Researcher: The binder covers a patch made mostly of strands, edged by loops and a little helix, on a thioesterase domain-containing protein from Veillonella montpellierensis.

The target is: MNLLEGLDIQYARLEDDAFESCMKLGSFHAQPFGYLNGGATLAFAEIVGGMMSTAYLEQHRPDEKLMAVGQTVTAQHVNPKQSTGYLYAYGELIKHGKRTHVWSIRMVDENDQLISYITAVNAIIPRKG

The starting minibinder, 63 residues long, is: MTEKRFKFLVWMHEDLAKRAEKYAEKGDYEKARIYAEQAEQVLKVIEGYLNGDDSDDVNVKIP

A model of the two together, with the target as the first chain:
């Protein structure tokens, strides 16, 4: 089982500059005391943010042969969550520059309680191939 | 399943159906078929819940 398979990420809505996604939680995502590992939340954010930046480039700059690469992911983990049920992500593209995308991602539980607030910065670079 | 999960699945079904239509319009019938099958799977889970099934998961992976 690779990382992407283990994270178990789904999506409900993918738009040019916004997304709604979730991660189904289980023992794979747990830290030793059974709480959701903050690192799993960061991996979730980086994967979806990268995919969304790539999709944005394909839609808005298709002839430039560009790719998005994760540059920085910053998280504020503000409430604990047990590693059960689902972690829901709401992302918005708050800046789309020539060389950078900045995504704001809110991670919430089943009751819309904020678990983590994330800023993901992707570098936009030429694709070699 | 929770109300939030139900709403998530409803939106997922709508998005997958829209993608199936988008790729069919582009002539990419293999992707169109894949998304249509995923939309049908999600719909069956929604319908199962309405009929008393307690399953709330789907086998739909991020692209």
């Amino acid at each position: 089982m690779n990382l992407l398979e283990g994270l178990d990420i789904q999506y409900a809505r993918l738009e040019d500059d916004a997304f709604e996604s979730c991660m189904k939680l289980g023992s794979f995502h747990a830290q030793p005391f059974g709480y959701l590992n903050g690192g799993a939340t960061l991996a979730f954010a980086e994967i979806v943010g990268g995919m969304m930046s790539t999709a944005y480039l394909e839609q808005h700059r298709p002839d430039e042969k560009l790719m998005a690469v994760g540059q920085t992911v910053t998280a504020q983990h503000v409430n604990p969550k047990q590693s059960t049920g689902y972690l829901y992500a709401y992302g918005e593209l708050i800046k789309h520059g020539k060389r950078t995308h900045v995504w704001s991602i809110r991670m919430v539980d089943e009751n819309d309680q904020l678990i983590s607030y994330i800023t993901a910065v992707n570098a936009i670079i030429p694709r070699k191939g | 399943m929770t109300e939030k999960r139900f709403k998530f699945l409803v939106w997922m079904h709508e998005d997958l159906a829209k993608r199936a239509e988008k790729y069919a319009e582009k002539g990419d019938y293999e992707k169109a078929r894949i998304y249509a099958e995923q939309a049908e799977q999600v719909l069956k889970v929604i319908e199962g819940y309405l009929n008393g099934d307690d399953s709330d998961d789907v086998n739909v992976k991020i692209p």

Modeller: All structures and binding effects here are computed estimates, untested by experiment. The binder lays its first helix across the strands, and its C-terminal loop reaches the target's Q10, Y11, K24, M51 and Y86.

Researcher: Is the binder improved by D15->M, in its first helix?

Modeller: It appears so, in the prediction. Aspartate rests against the target's R13, whereas methionine lies against Y11 and L14, and the binder's W11 gains contact with A12. A flexible, nonpolar chain plausibly suits those neighbours better. This becomes the working design.

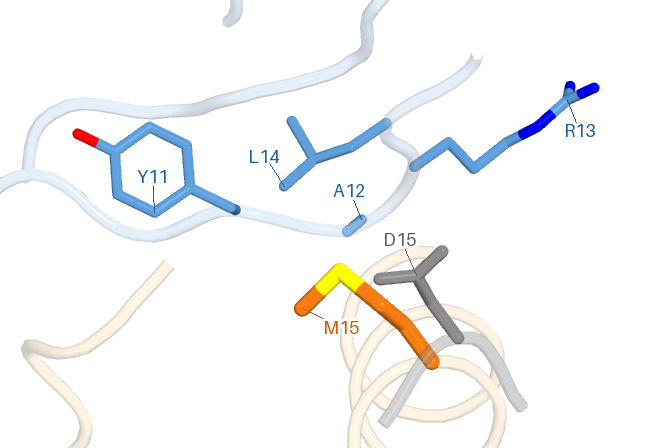
D15->M beside the target's Y11, A12, R13 and L14, with the old side chain gray, the new one orange and the target blue. These views use one predicted model apiece and draw its polar contacts as dashes; the text goes by what most predictions agree on, which may be fewer bonds.

Researcher: If the working design acquires F8->H in that helix and D56->L in the C-terminal loop, which way does binding move?

Modeller: Sharply downward, the model suggests, with no reliable placement on the target. Phenylalanine nestles among the target's Q10, Y11, A12, E20, S21, C22 and Y88, and histidine is smaller and more polar. Leucine cannot make D56's side-chain hydrogen bond to target Y86. Either could be responsible.

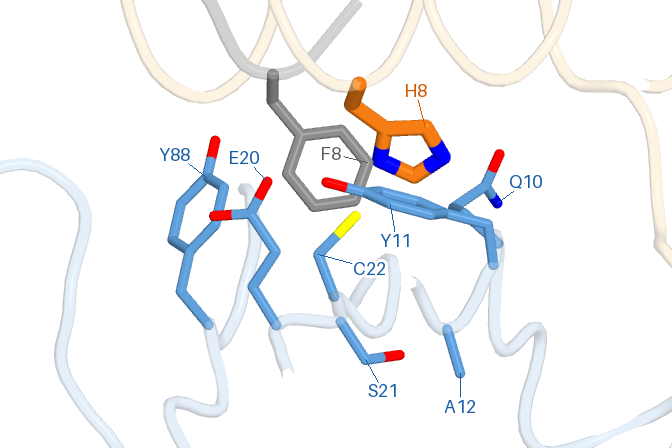
F8->H among the target's Q10, A12, C22 and Y88.

Researcher: What is the expected outcome of F8->V alone?

Modeller: Probably much weaker binding, and no convincing complex forms. Valine is hydrophobic, but short and branched, so it likely cannot cover the surface the ring does.

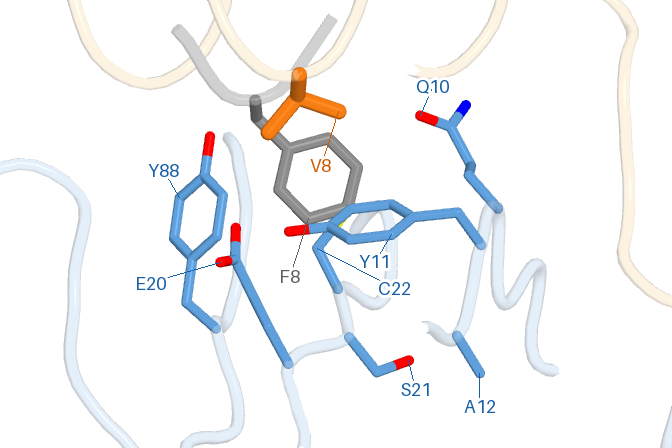
F8->V with the target's A12, S21, C22 and Y88.

Researcher: Does a variant with R5->Q and F8->S, both in the first helix, gain or lose affinity?

Modeller: It loses a great deal of predicted affinity, and its position becomes uncertain. Arginine hydrogen-bonds to the target's Q10 and lies along Y86. Glutamine is shorter and uncharged, while serine removes the ring at 8. Their effects cannot be separated.

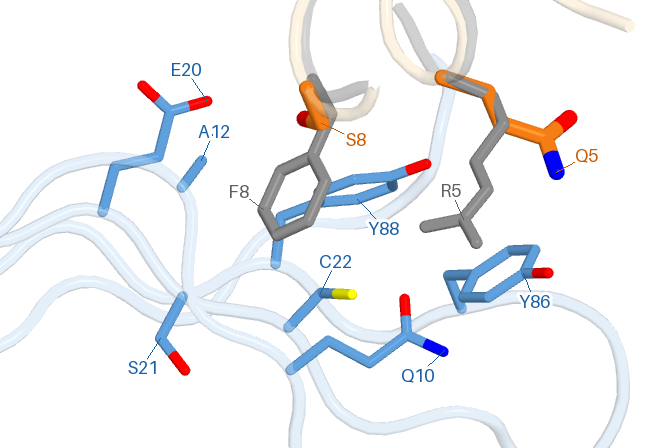
R5->Q and F8->S, overlaid on the earlier pose, near the target's Q10, C22, Y86 and Y88.

Researcher: I'm worried F8->Q with P63->W might wreck binding. Should I be?

Modeller: Yes, binding is predicted to worsen greatly, without a dependable pose. Glutamine puts a polar amide in the ring's place. Tryptophan adds bulk at the binder's tip, where proline touches the target's Y11 and M51, though its share of the loss is unknown.

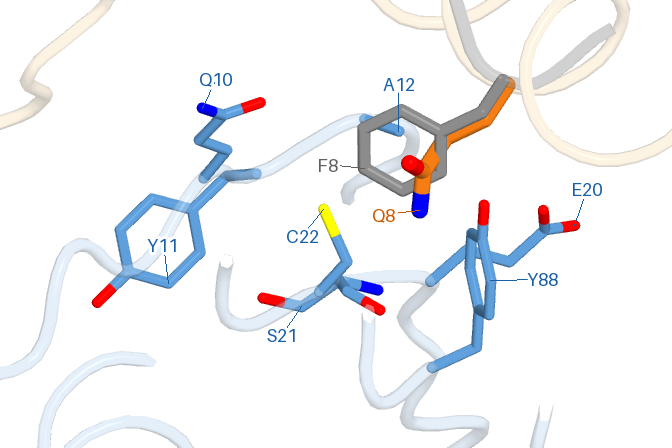
F8->Q beside the target's Q10, Y11, C22 and Y88.

Researcher: Is the binder improved by F8->W with K61->L?

Modeller: It appears not; modelled binding falls steeply and no clear arrangement emerges. The loop lysine only grazes the target's D8, so I suspect the larger ring fits poorly, but this step cannot isolate it.

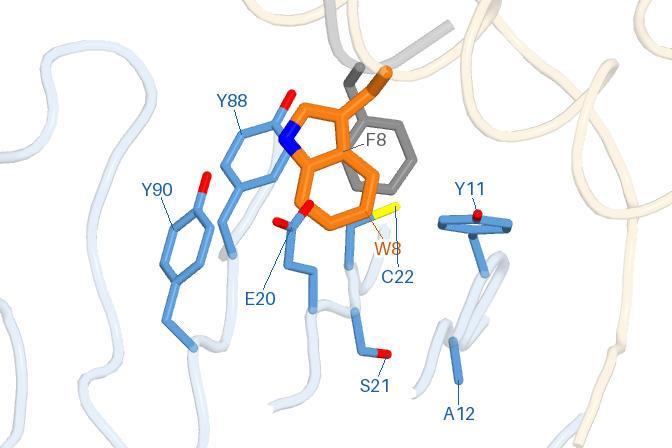
F8->W near the target's A12, C22, Y88 and Y90.

Researcher: Suppose the working design takes F8->M. Where does binding go?

Modeller: Far downward, most likely, as the model again cannot place the binder. Methionine is nonpolar and near phenylalanine in size, which suggests the flat, rigid shape matters too.

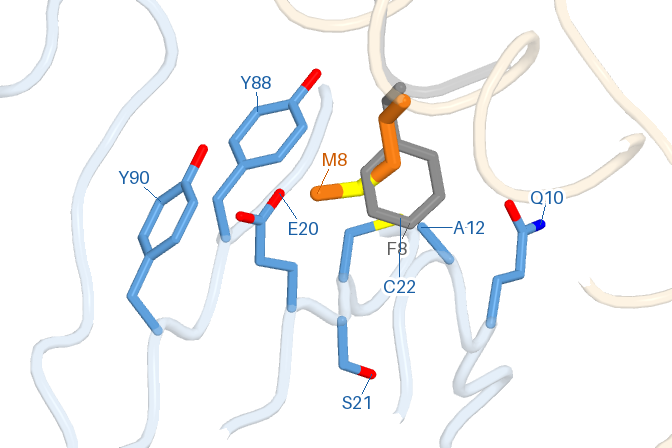
F8->M facing the target's A12, E20, C22 and Y88.

Researcher: What should we expect from W11->V, in the first helix?

Modeller: Probably improved binding. Tryptophan touches the target's A12 and R13, and valine keeps only A12. However, the binder's M15 now reaches R13 and its I62 meets Y11, so shedding bulk may let other residues settle closer. The working design keeps V11.

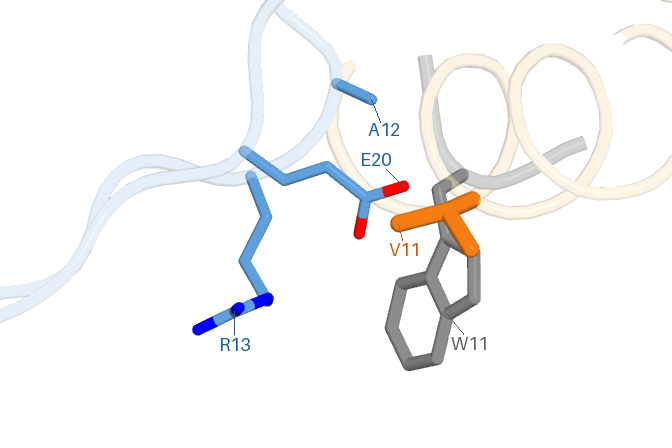
W11->V beside the target's A12, R13 and E20.

Researcher: Does combining K4->A and F8->L gain or lose affinity?

Modeller: It loses heavily in the prediction, leaving no trustworthy pose. K4, early in the first helix, lies against the target's Y88, Y90 and E110, hydrogen-bonds to Y90 and forms a salt bridge with D112. Alanine lacks that reach and charge, and leucine lacks the flat ring. Both may contribute.

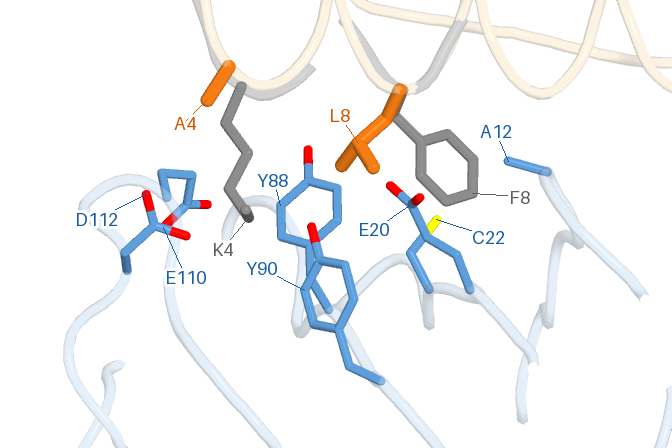
K4->A and F8->L, overlaid on the earlier pose, near the target's C22, Y88, Y90 and D112.

Researcher: Should I worry about reversing a charge with K44->D?

Modeller: No, it seems to leave modelled binding alone. This position is in the binder's second helix, and neither residue holds any contact with the target. The working design retains lysine.

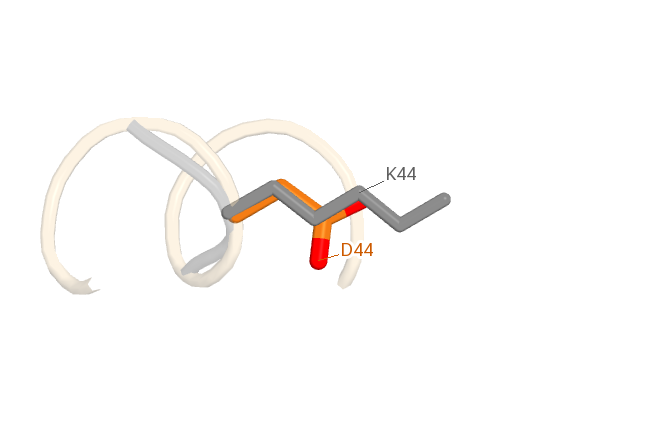
K44->D, with no target residue near enough to draw.

Researcher: Do the loop substitutions D56->V and K61->Q improve the binder?

Modeller: Apparently not; predicted binding worsens. Glutamine gains a hydrogen bond to the target's D8, but valine gives up aspartate's hydrogen bond and packing with Y86. The binder's D57 also loses its bond to Q10 and packing against K24, though it escapes D8's like charge. The loop's lost attachments seem to outweigh the gains.

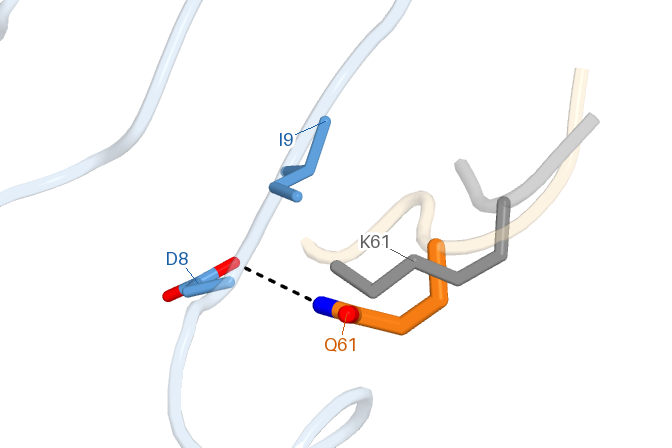
K61->Q beside the target's D8 and I9.

Researcher: If the first helix acquires R5->M and M12->Y, which way does binding move?

Modeller: Steeply downward, in the model, with no settled placement. Methionine at 5 cannot reproduce arginine's hydrogen bond to the target's Q10. Tyrosine may be too bulky where M12 fits against Q10 and A12. The blame could lie with either.

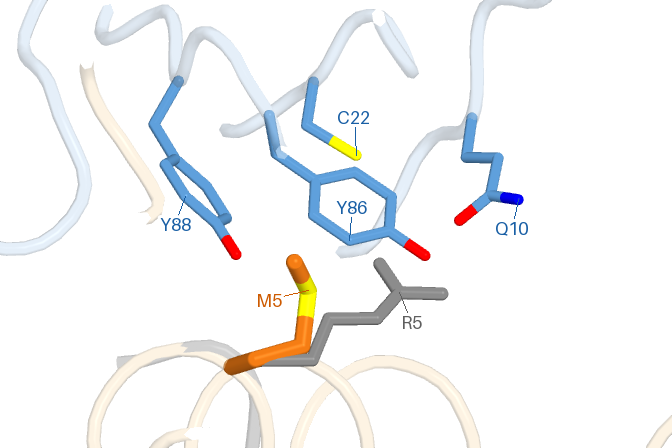
R5->M, overlaid on the earlier pose, near the target's Q10, Y86 and Y88.

Researcher: What is the expected outcome of R5->Y?

Modeller: Probably unchanged binding. Tyrosine preserves the hydrogen bond to the target's Q10 and contact with Y86, adding packing on Q10 and a backbone hydrogen bond with Y88. Perhaps offsetting this, the binder's T2, K4 and M12 lose packing against E110, Y90 and Q10, respectively. Positive charge seems dispensable here, but the working design keeps arginine.

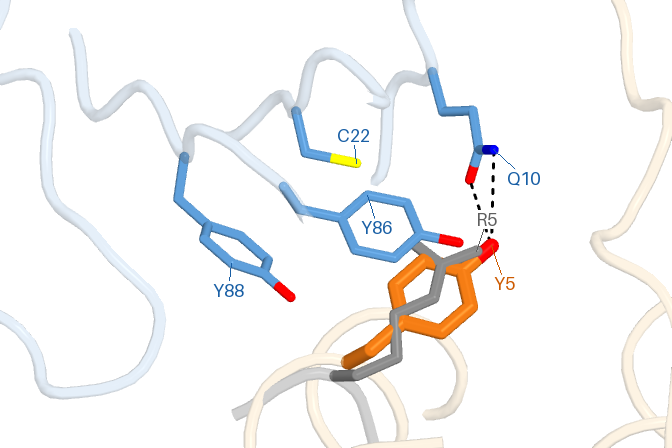
R5->Y with the target's Q10, C22, Y86 and Y88.

Researcher: Does F8->W by itself gain or lose affinity?

Modeller: It loses substantially, by prediction. Tryptophan keeps phenylalanine's partners except the target's E20, and the binder's D56 gains a backbone hydrogen bond with Y86. Yet along the helix, K4 loses packing with Y90, M12 with Q10 and M15 with Y11. The larger ring may prop the helix out of position.

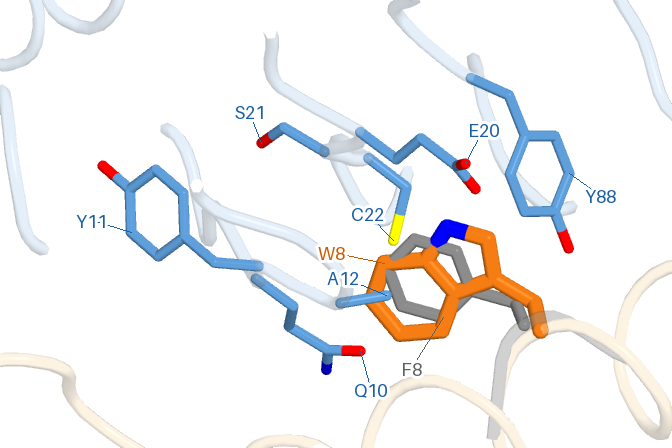
F8->W among the target's Q10, Y11, A12, C22 and Y88.

Researcher: I'm worried about K4->N with V58->S. Should I be?

Modeller: Yes, a large drop is predicted, and the binder finds no definite position. Asparagine is short and cannot form lysine's salt bridge with the target's D112. V58, in the loop, bonds to Q10 through backbone, which serine could in principle preserve. That points toward K4, without proving it.

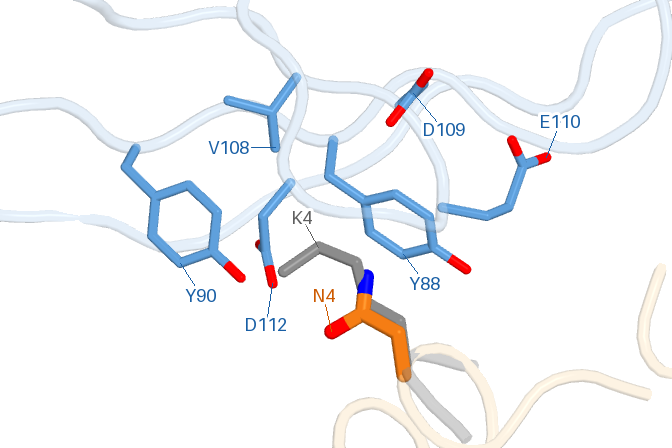
K4->N, overlaid on the earlier pose, near the target's Y88, Y90, E110 and D112.

Researcher: Is the binder improved by M15->T with S55->K?

Modeller: It appears so, in the model. Threonine trades methionine's packing along the target's Y11 through L14 for a hydrogen bond to A12's backbone, a natural partner for a hydroxyl. Position 55, in the loop, makes no lasting contact either way. The new bond is a plausible cause, though lysine could help indirectly. Both enter the working design.

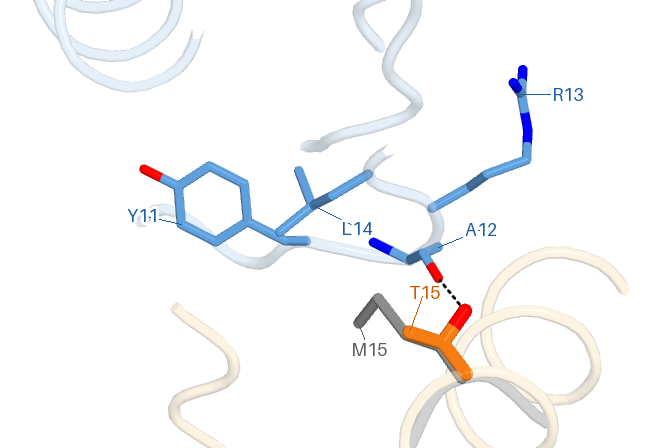
M15->T beside the target's Y11, A12, R13 and L14.

Researcher: If the working design acquires F8->D, which way does binding move?

Modeller: Downward, the prediction says. Of the ring's partners, aspartate keeps only the target's Y88, and a negative charge near E20 is probably unwelcome. The binder's D56 gains packing and a backbone hydrogen bond with Y86. The contacts do not explain why this loss is milder than with other replacements at 8. Phenylalanine stays.

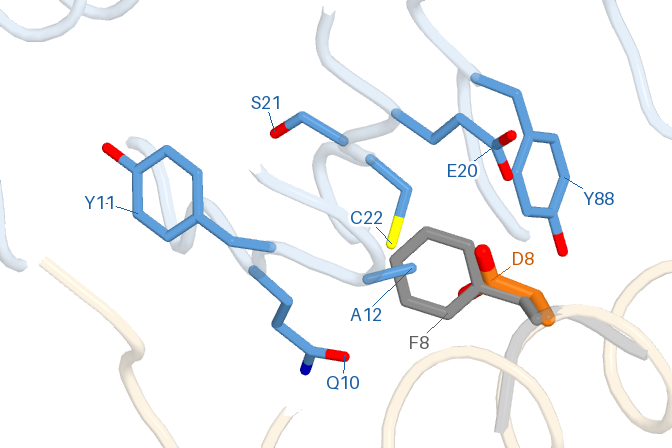
F8->D facing the target's Q10, E20, C22 and Y88.

Researcher: Which design comes out best overall?

Modeller: The one carrying W11->V, D15->T and S55->K, predicted to bind far better than the start, with a confidently modelled interface.

Its sequence is: MTEKRFKFLVVMHETLAKRAEKYAEKGDYEKARIYAEQAEQVLKVIEGYLNGDDKDDVNVKIP

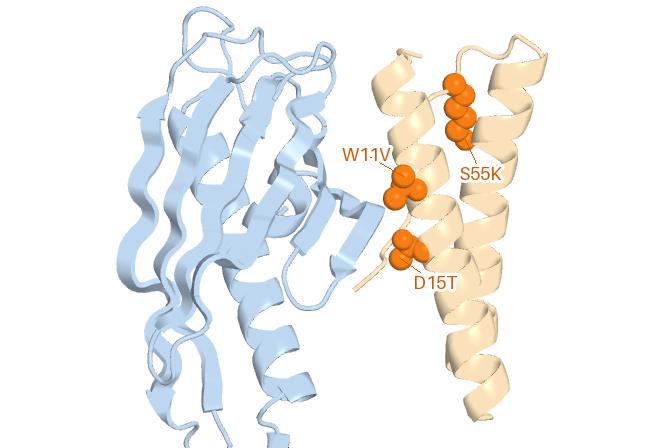
The final complex, with the target pale blue, the binder pale orange and side chains differing from the start as orange spheres.

Researcher: So what does this target want from a binder?

Modeller: Above all, the predictions favor phenylalanine at binder position 8, seated among the target's Q10, A12, C22 and Y88. Every smaller, larger, flexible or polar replacement tried fares worse. Position 5 accepts arginine or tyrosine, each able to bond to Q10 and lie on Y86. Near A12, the predictions favor compact valine over tryptophan at 11, and methionine or threonine over aspartate at 15, with threonine ahead when accompanied by K55.

On evidence from paired substitutions only, they also favor a long, positive K4 reaching Y90 and D112, a flexible M12 against Q10 and A12, and a polar D56 bonding to Y86. The loop's D57 and V58 add hydrogen bonds to Q10. Avoid disturbing the ring at 8, crowding the helix face or stripping away these polar attachments.